# Substitutions in a nanobody against NuoE

The target is the bacterial NADH-quinone oxidoreductase subunit NuoE.

Target sequence: MSEAVETKVEEKEIDLAGANEILDHYEDMPGALMPVLQAIQEHYGYIPEPTVHLAAERLNVYTSQIFGVLTFYAQFHLEPRGKYIIRVCKGTACHVRGANRIGDTIKERLGVGHAETTEDLKFTAEYVACIGACGMAPVIMVNDATYGSLTVQKMNEVIDKYVSMD

Starting nanobody: QVQLQESGGGLVQAGGSLRLSCAASGRIDDLDTMGWFRQAPGTEREFVAAILVSSGRTYYADSVKGRFTISIDKAKNTVYLQMNSLKPEDTAVYYCAALELISKSSAENYWGQGTQVTVSS

Structure prediction before any mutation:
Amino acid sequence: MSEAVETKVEEKEIDLAGANEILDHYEDMPGALMPVLQAIQEHYGYIPEPTVHLAAERLNVYTSQIFGVLTFYAQFHLEPRGKYIIRVCKGTACHVRGANRIGDTIKERLGVGHAETTEDLKFTAEYVACIGACGMAPVIMVNDATYGSLTVQKMNEVIDKYVSMD
Amino acid sequence: QVQLQESGGGLVQAGGSLRLSCAASGRIDDLDTMGWFRQAPGTEREFVAAILVSSGRTYYADSVKGRFTISIDKAKNTVYLQMNSLKPEDTAVYYCAALELISKSSAENYWGQGTQVTVSS
Repeated sequence: MSEAVETKVEEKEIDLAGANEILDHYEDMPGALMPVLQAIQEHYGYIPEPTVHLAAERLNVYTSQIFGVLTFYAQFHLEPRGKYIIRVCKGTACHVRGANRIGDTIKERLGVGHAETTEDLKFTAEYVACIGACGMAPVIMVNDATYGSLTVQKMNEVIDKYVSMD
Repeated sequence: QVQLQESGGGLVQAGGSLRLSCAASGRIDDLDTMGWFRQAPGTEREFVAAILVSSGRTYYADSVKGRFTISIDKAKNTVYLQMNSLKPEDTAVYYCAALELISKSSAENYWGQGTQVTVSS
């Protein structure tokens, strides 16, 4: 009775020591669920499913309550994220100025669309409504770095830079 | 700007099956997560199931795991909930929900108006 887990390639055992320390700190606090989930994500970079079950047990709450929070609050991520988060503006101004071609370039070069992460966990692509730099459209961010006035050629140059980095 | 419309609810005997549908206006690819919640009279709305639009990975409340299946048809902008082996305690209004990223740290939630599921013993 284990066929569901056999199909998950590259799934690692999660070290629960960090989650246990977080729970040691918060478990007696009223309303502990939100602080616990925020700390878990800060520690692991996302919310590993084993930590959901651990938190449910130790906080004496149903996993449905935890998943309700995780799916309702978008700052929580249920899957691992890439080292470099490429954020592409999908707002109307950026769309008119060719953000689609920039996104197509990312998909062609890295094999990822919106909310997808490369297998080596190096890149995650995200399309967002606003980056706050529409005057530089087409614009992306890679983590905290902004790249504006992009052409397909310039987008490839940015990708080459990060592909060469560890 | 995303509107969600549920359908497929109804009355069914215990042990029976229903399939709920949630049609989304606009492109479903702009959404990060879609899912189902339910609410019985006198209770809080509770999570039932979710699917990550990009990866197709699914999550279920323990109470429905093995009986309910969430799936997505991106061509139709529609999410489904197949509910098998229904029990009287599954009786509730079922709500479709969706999540869209707005910025690096913010998102918008969308909710349907609900569809009633009643399971008689």

All structures and effects on binding here are computed estimates, presumably reasonable but never measured.

## Trial 1: I102L

In the binder's CDR3, I102 rests against target A129 and forms backbone hydrogen bonds with A129 and C130. Checked in silico, I102L looks like a wash, and the starting design remains the running best. Leucine loses the packing but keeps the hydrogen bonds, which may matter more.

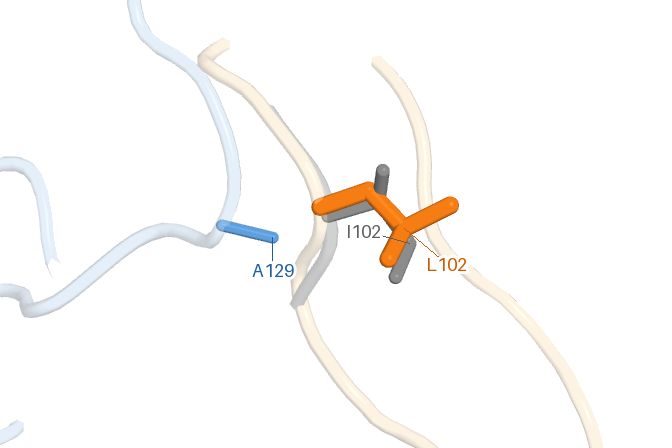
I102L beside target A129, with the old side chain gray, the new one orange and target residues blue. Here and below, any dashes link polar atoms that lie close in one sampled model; the discussion ignores those that don't recur across predictions.

## Trial 2: L99D

Binder L99, in CDR3, grazes target T71 and F72. The L99D mutant looks like a large step backward in the prediction and is dropped. No reliable pose emerges, possibly because a carboxylate is costly to bury beside this largely nonpolar patch.

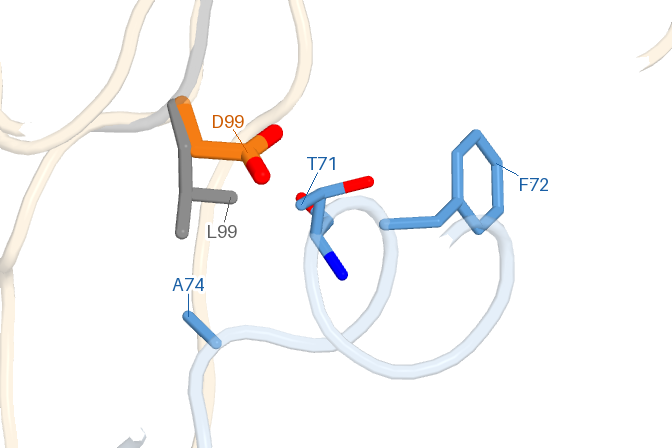
L99D laid onto the earlier pose, with target T71, F72 and A74.

## Trial 3: A107M

CDR3 residue A107 just reaches target A74. A107M makes predicted binding weaker, so alanine stays. Methionine does pack against A74, so the contacts alone do not explain the loss.

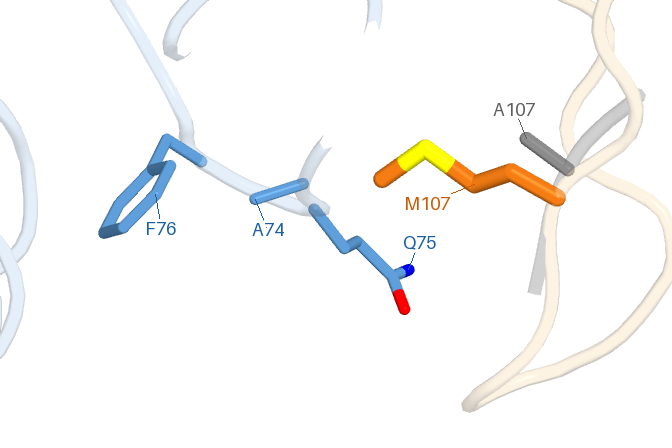
A107M with target A74, Q75 and F76.

## Trial 4: T33D

Binder T33, in CDR1, lightly touches target T71. With the change to aspartate, the modelled hold is far looser, and threonine stays. The variant cannot be placed with confidence; as with L99D, a negative charge near this target helix may be the trouble.

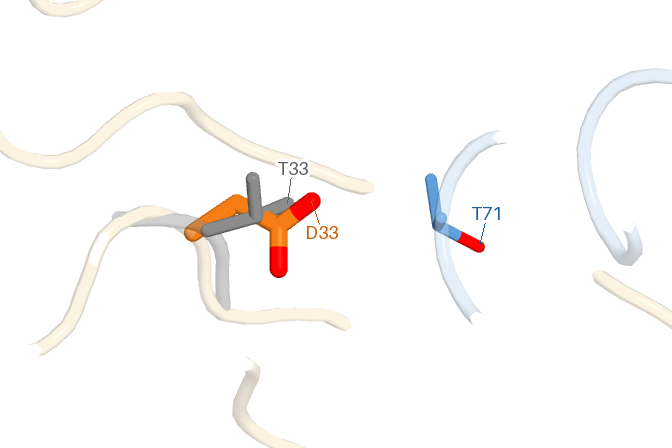
T33D laid onto the earlier pose, with target T71.

## Trial 5: I102Y

I102Y replaces the CDR3 isoleucine whose backbone pairs with target A129 and C130. Computed binding worsens sharply, and the substitution is discarded. The pose becomes uncertain. Since leucine is tolerated, the larger aromatic ring probably does not fit.

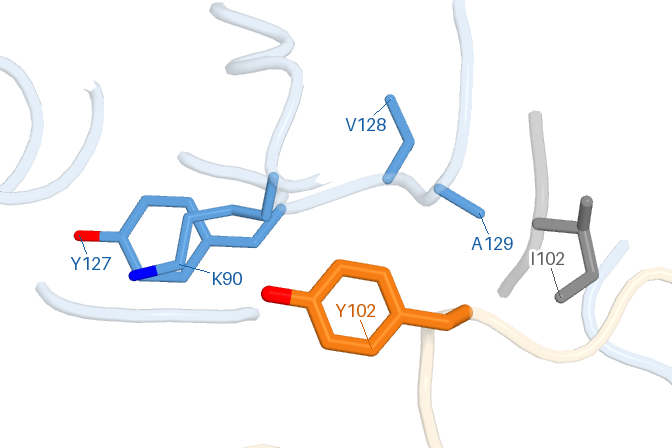
I102Y with target K90, Y127, V128 and A129.

## Trial 6: L52S

In CDR2, L52 lies against target L78 and E79. With L52S, the binder is expected to bind far less avidly, so leucine stays. Serine keeps only a faint contact with E79, and is likely too small and polar to cover this loop surface.

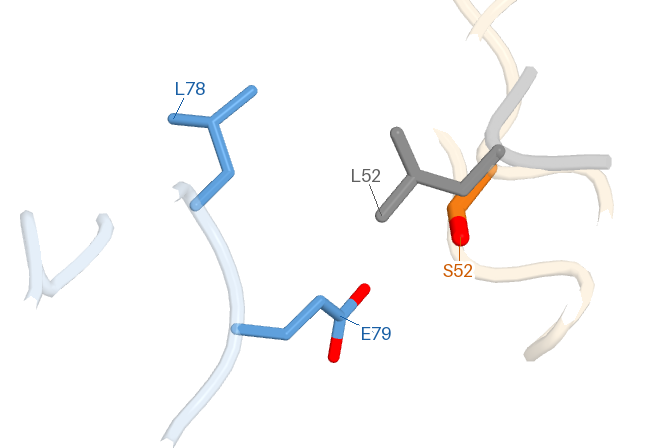
L52S with target L78 and E79.

## Trial 7: D29S

CDR1 residue D29 brushes target H114. In silico, D29S looks about even and is not kept. Serine touches H114 just as lightly, suggesting that the charge contributes little here.

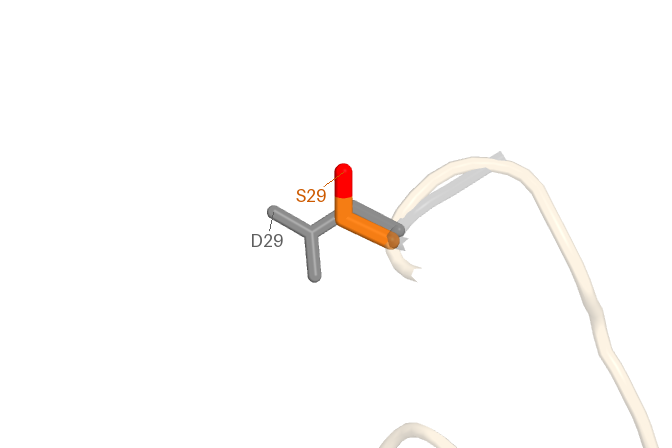
D29S, with no target residue near enough to draw.

## Trial 8: S103V

Binder S103, in CDR3, skims target V128 and C130. The S103V mutant looks like a major setback in the model and is dropped. Valine packs against target V128 and I131, and binder L101 gains contact with target A74, but binder I102 loses its backbone bonds to A129 and C130. The branched side chain probably shifts the loop, costing more than the new packing repays.

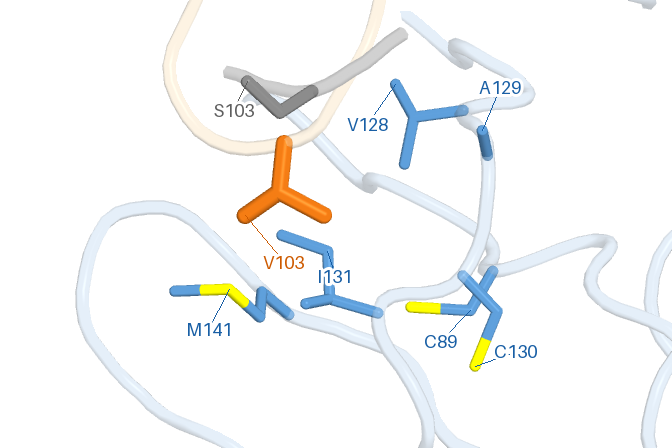
S103V with target V128, A129, C130 and I131 among its neighbours.

## Trial 9: E100Q

CDR3 residue E100 forms a salt bridge with target K90. E100Q makes little difference to predicted binding, and the running best stands. Glutamine finds no lasting contact, so the bridge appears dispensable, as solvent-exposed ones often are.

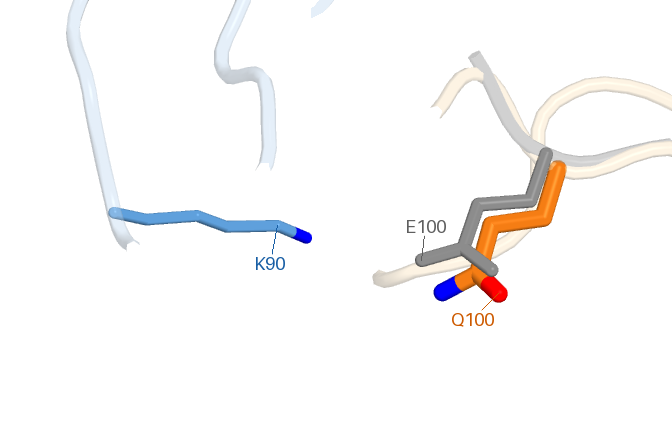
E100Q with target K90.

## Trial 10: L101F

Binder L101, in CDR3, leans on target E126. After the change to phenylalanine, the computed hold is neither tighter nor looser, so leucine stays. The ring lies against target Q75 and H77 instead, and the backbone of binder S103 gains a hydrogen bond to Q75. One set of contacts seems to offset the other.

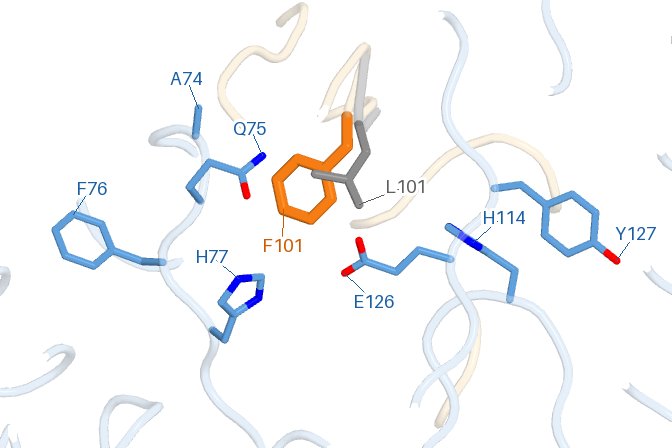
L101F with target residues including Q75, H77 and E126.

## Trial 11: N109M

CDR3 residue N109 makes marginal contact with target F72. Predicted binding worsens greatly with N109M, which is discarded. No dependable pose remains to explain why, though a longer, nonpolar side chain might disturb the loop's shape.

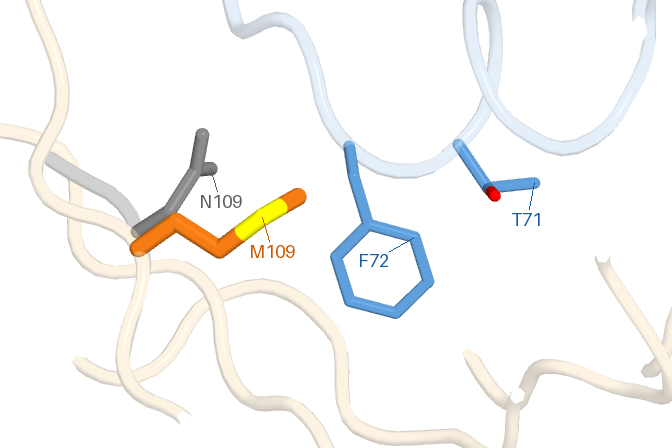
N109M with target T71 and F72.

## Trial 12: D30T

In CDR1, D30 only just reaches target K90 and H114. With D30T, the binder is predicted to bind more avidly, and this becomes the running best.

Threonine settles against target Y127 and V128. Binder L31 gains a backbone hydrogen bond to target H114, and binder L101 pairs its backbone with target A129. The bond from binder D32 to H114 and the bridge from binder E100 to K90 disappear, as does the close approach of binder K104 to the like-charged target R87. A neutral, methyl-bearing side chain probably suits this hydrophobic strand better than a carboxylate.

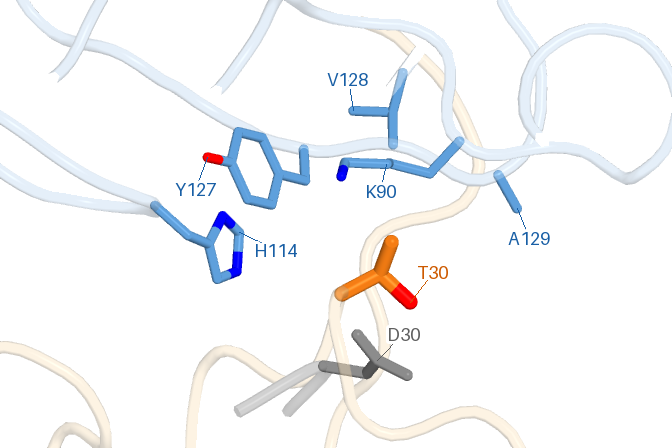
D30T with target K90, H114, Y127, V128 and A129.

## Trial 13: L99F/S105G

In the running best, CDR3 residue L99 sits against target A74, while binder S105 has no consistent partner. Checked computationally, L99F/S105G looks like a downgrade and is not kept. F99 packs against target T71, and G105 grazes A74 and Q75. Despite new contacts elsewhere, binder T33 and A50 lose their packing with T71. The ring may displace them, or glycine may loosen the loop; this trial cannot separate the two.

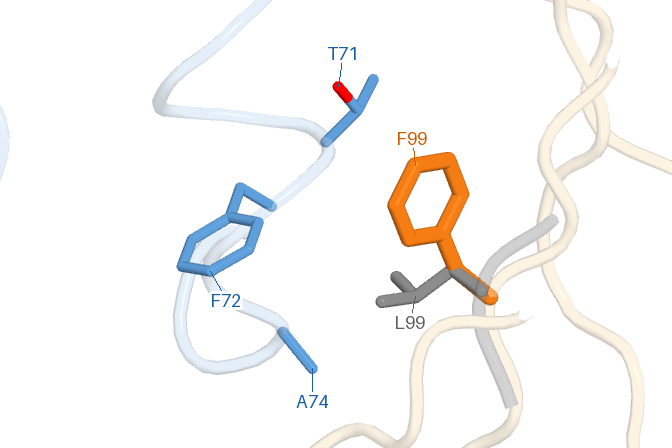
L99F with target T71, F72 and A74.

## Trial 14: S54G

CDR2 residue S54 hydrogen-bonds to the backbone of target H114 and rests on A115. The S54G mutant looks like an improvement in the prediction and joins D30T in the running best. Glycine only brushes target H114, A115 and E116, so contacts do not explain the gain. Its backbone freedom may ease the CDR2 turn.

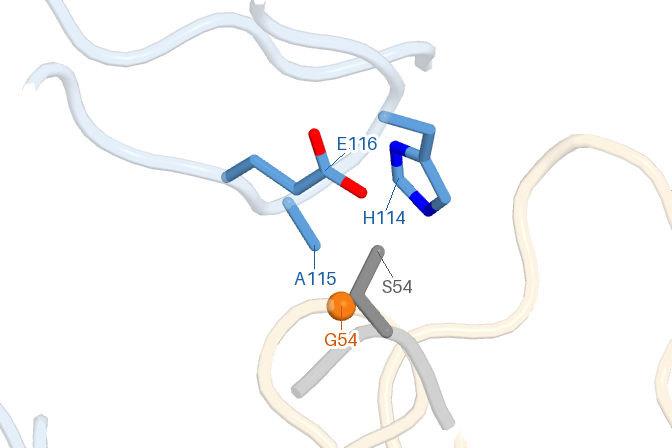
S54G with target H114, A115 and E116.

## Trial 15: D29E/I102L

Binder D29 now lightly touches target K90, H114 and Y127, and binder I102 still pairs with target A129 and C130. D29E/I102L leaves modelled binding about the same and is not adopted. The longer E29 forms a salt bridge with K90, while L102 keeps its backbone bond only to A129. These shifts may cancel, or bridging K90 may again be worth little.

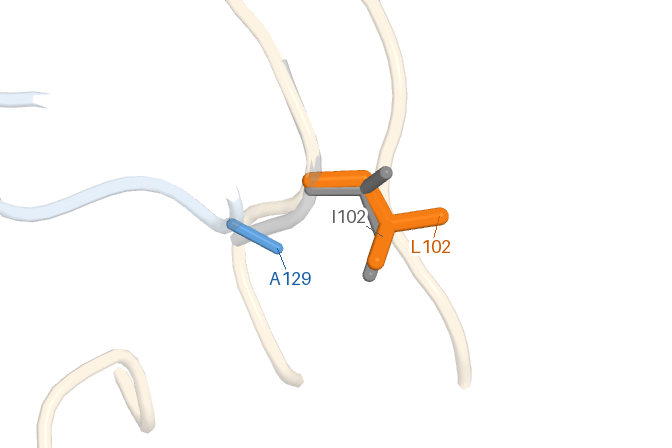
I102L with target A129.

## Trial 16: D32R/I102L

CDR1 residue D32 now skims target H114 and A115, while binder I102 pairs with target A129 and C130. With D32R/I102L, the predicted hold is tighter, and both substitutions enter the running best.

R32 hydrogen-bonds to the backbone of target L70, T71 and F76, and L102 preserves the pairing with A129 and C130. Arginine's long reach and hydrogen-bond donors plausibly suit the free carbonyls around the end of the target helix. I102L alone is neutral in the starting design, but D32R is never tried alone, so the gain belongs to the pair.

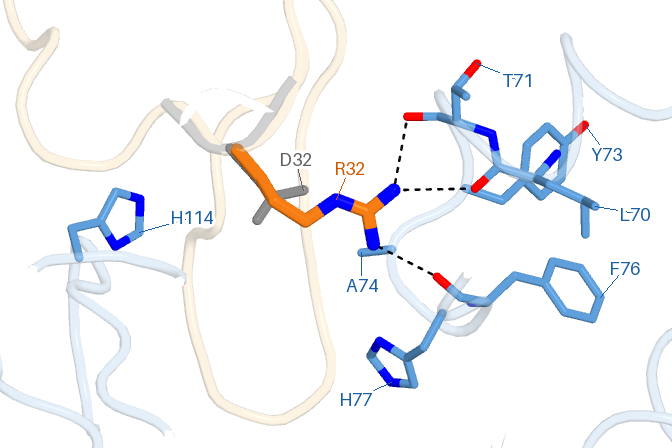
D32R with target residues including L70, T71, F76 and H114.

## Trial 17: L31T/R57K

The backbone of CDR1 residue L31 bonds to target H114, and CDR2 residue R57 forms salt bridges with target E11 and E49. Computed binding worsens markedly with L31T/R57K, and the pair is dropped. T31 scarcely reaches H114, K57 only grazes target E49 and E79, and binder R32 loses its bond to target L70. Lysine may lack arginine's reach, or threonine may shift CDR1; neither effect is isolated.

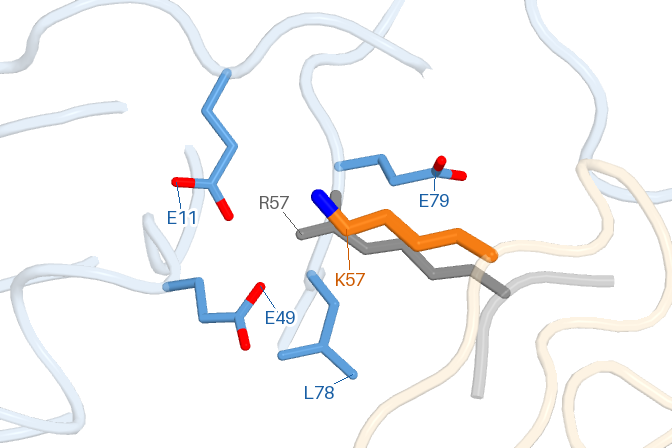
R57K with target E11, E49, L78 and E79.

## The final design and what NuoE favors

The best design overall is D30T/D32R/S54G/I102L, predicted to bind far better than the start.

Final sequence: QVQLQESGGGLVQAGGSLRLSCAASGRIDTLRTMGWFRQAPGTEREFVAAILVGSGRTYYADSVKGRFTISIDKAKNTVYLQMNSLKPEDTAVYYCAALELLSKSSAENYWGQGTQVTVSS

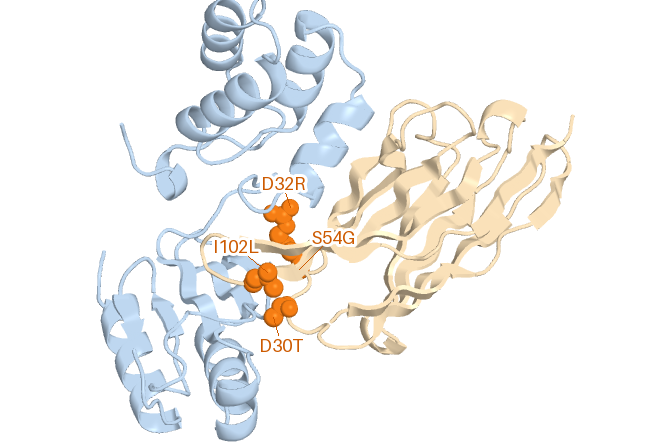
The final complex, with the target pale blue, the binder pale orange and side chains that differ from the start as orange spheres.

The predictions favor hydrogen bonds to the target's backbone. Binder positions 101 and 102 pair with target A129 and C130, with leucine or isoleucine at 102 and a small serine at 103. Binder R32, T33 and N109 bond to the backbone around target T71 and F72.

They also favor moderately sized packing groups in the binder: threonine at 30 against target Y127 and V128, leucine at 52 against E79, and leucine at 99 against F72 and A74. Glycine is preferred over serine at 54. Binder F37, F47 and Y59, never varied, cover the target helix spanning S64 to F72, while binder R57 meets the acidic E11 and E49.

The predictions disfavor aspartate at binder 33 or 99, serine at 52, tyrosine at 102, valine at 103 and methionine at 107 or 109, along with the pairs L99F/S105G and L31T/R57K. Salt bridges to target K90 appear to add little, and extra packing seems a poor trade if it breaks the CDR3 backbone pairing.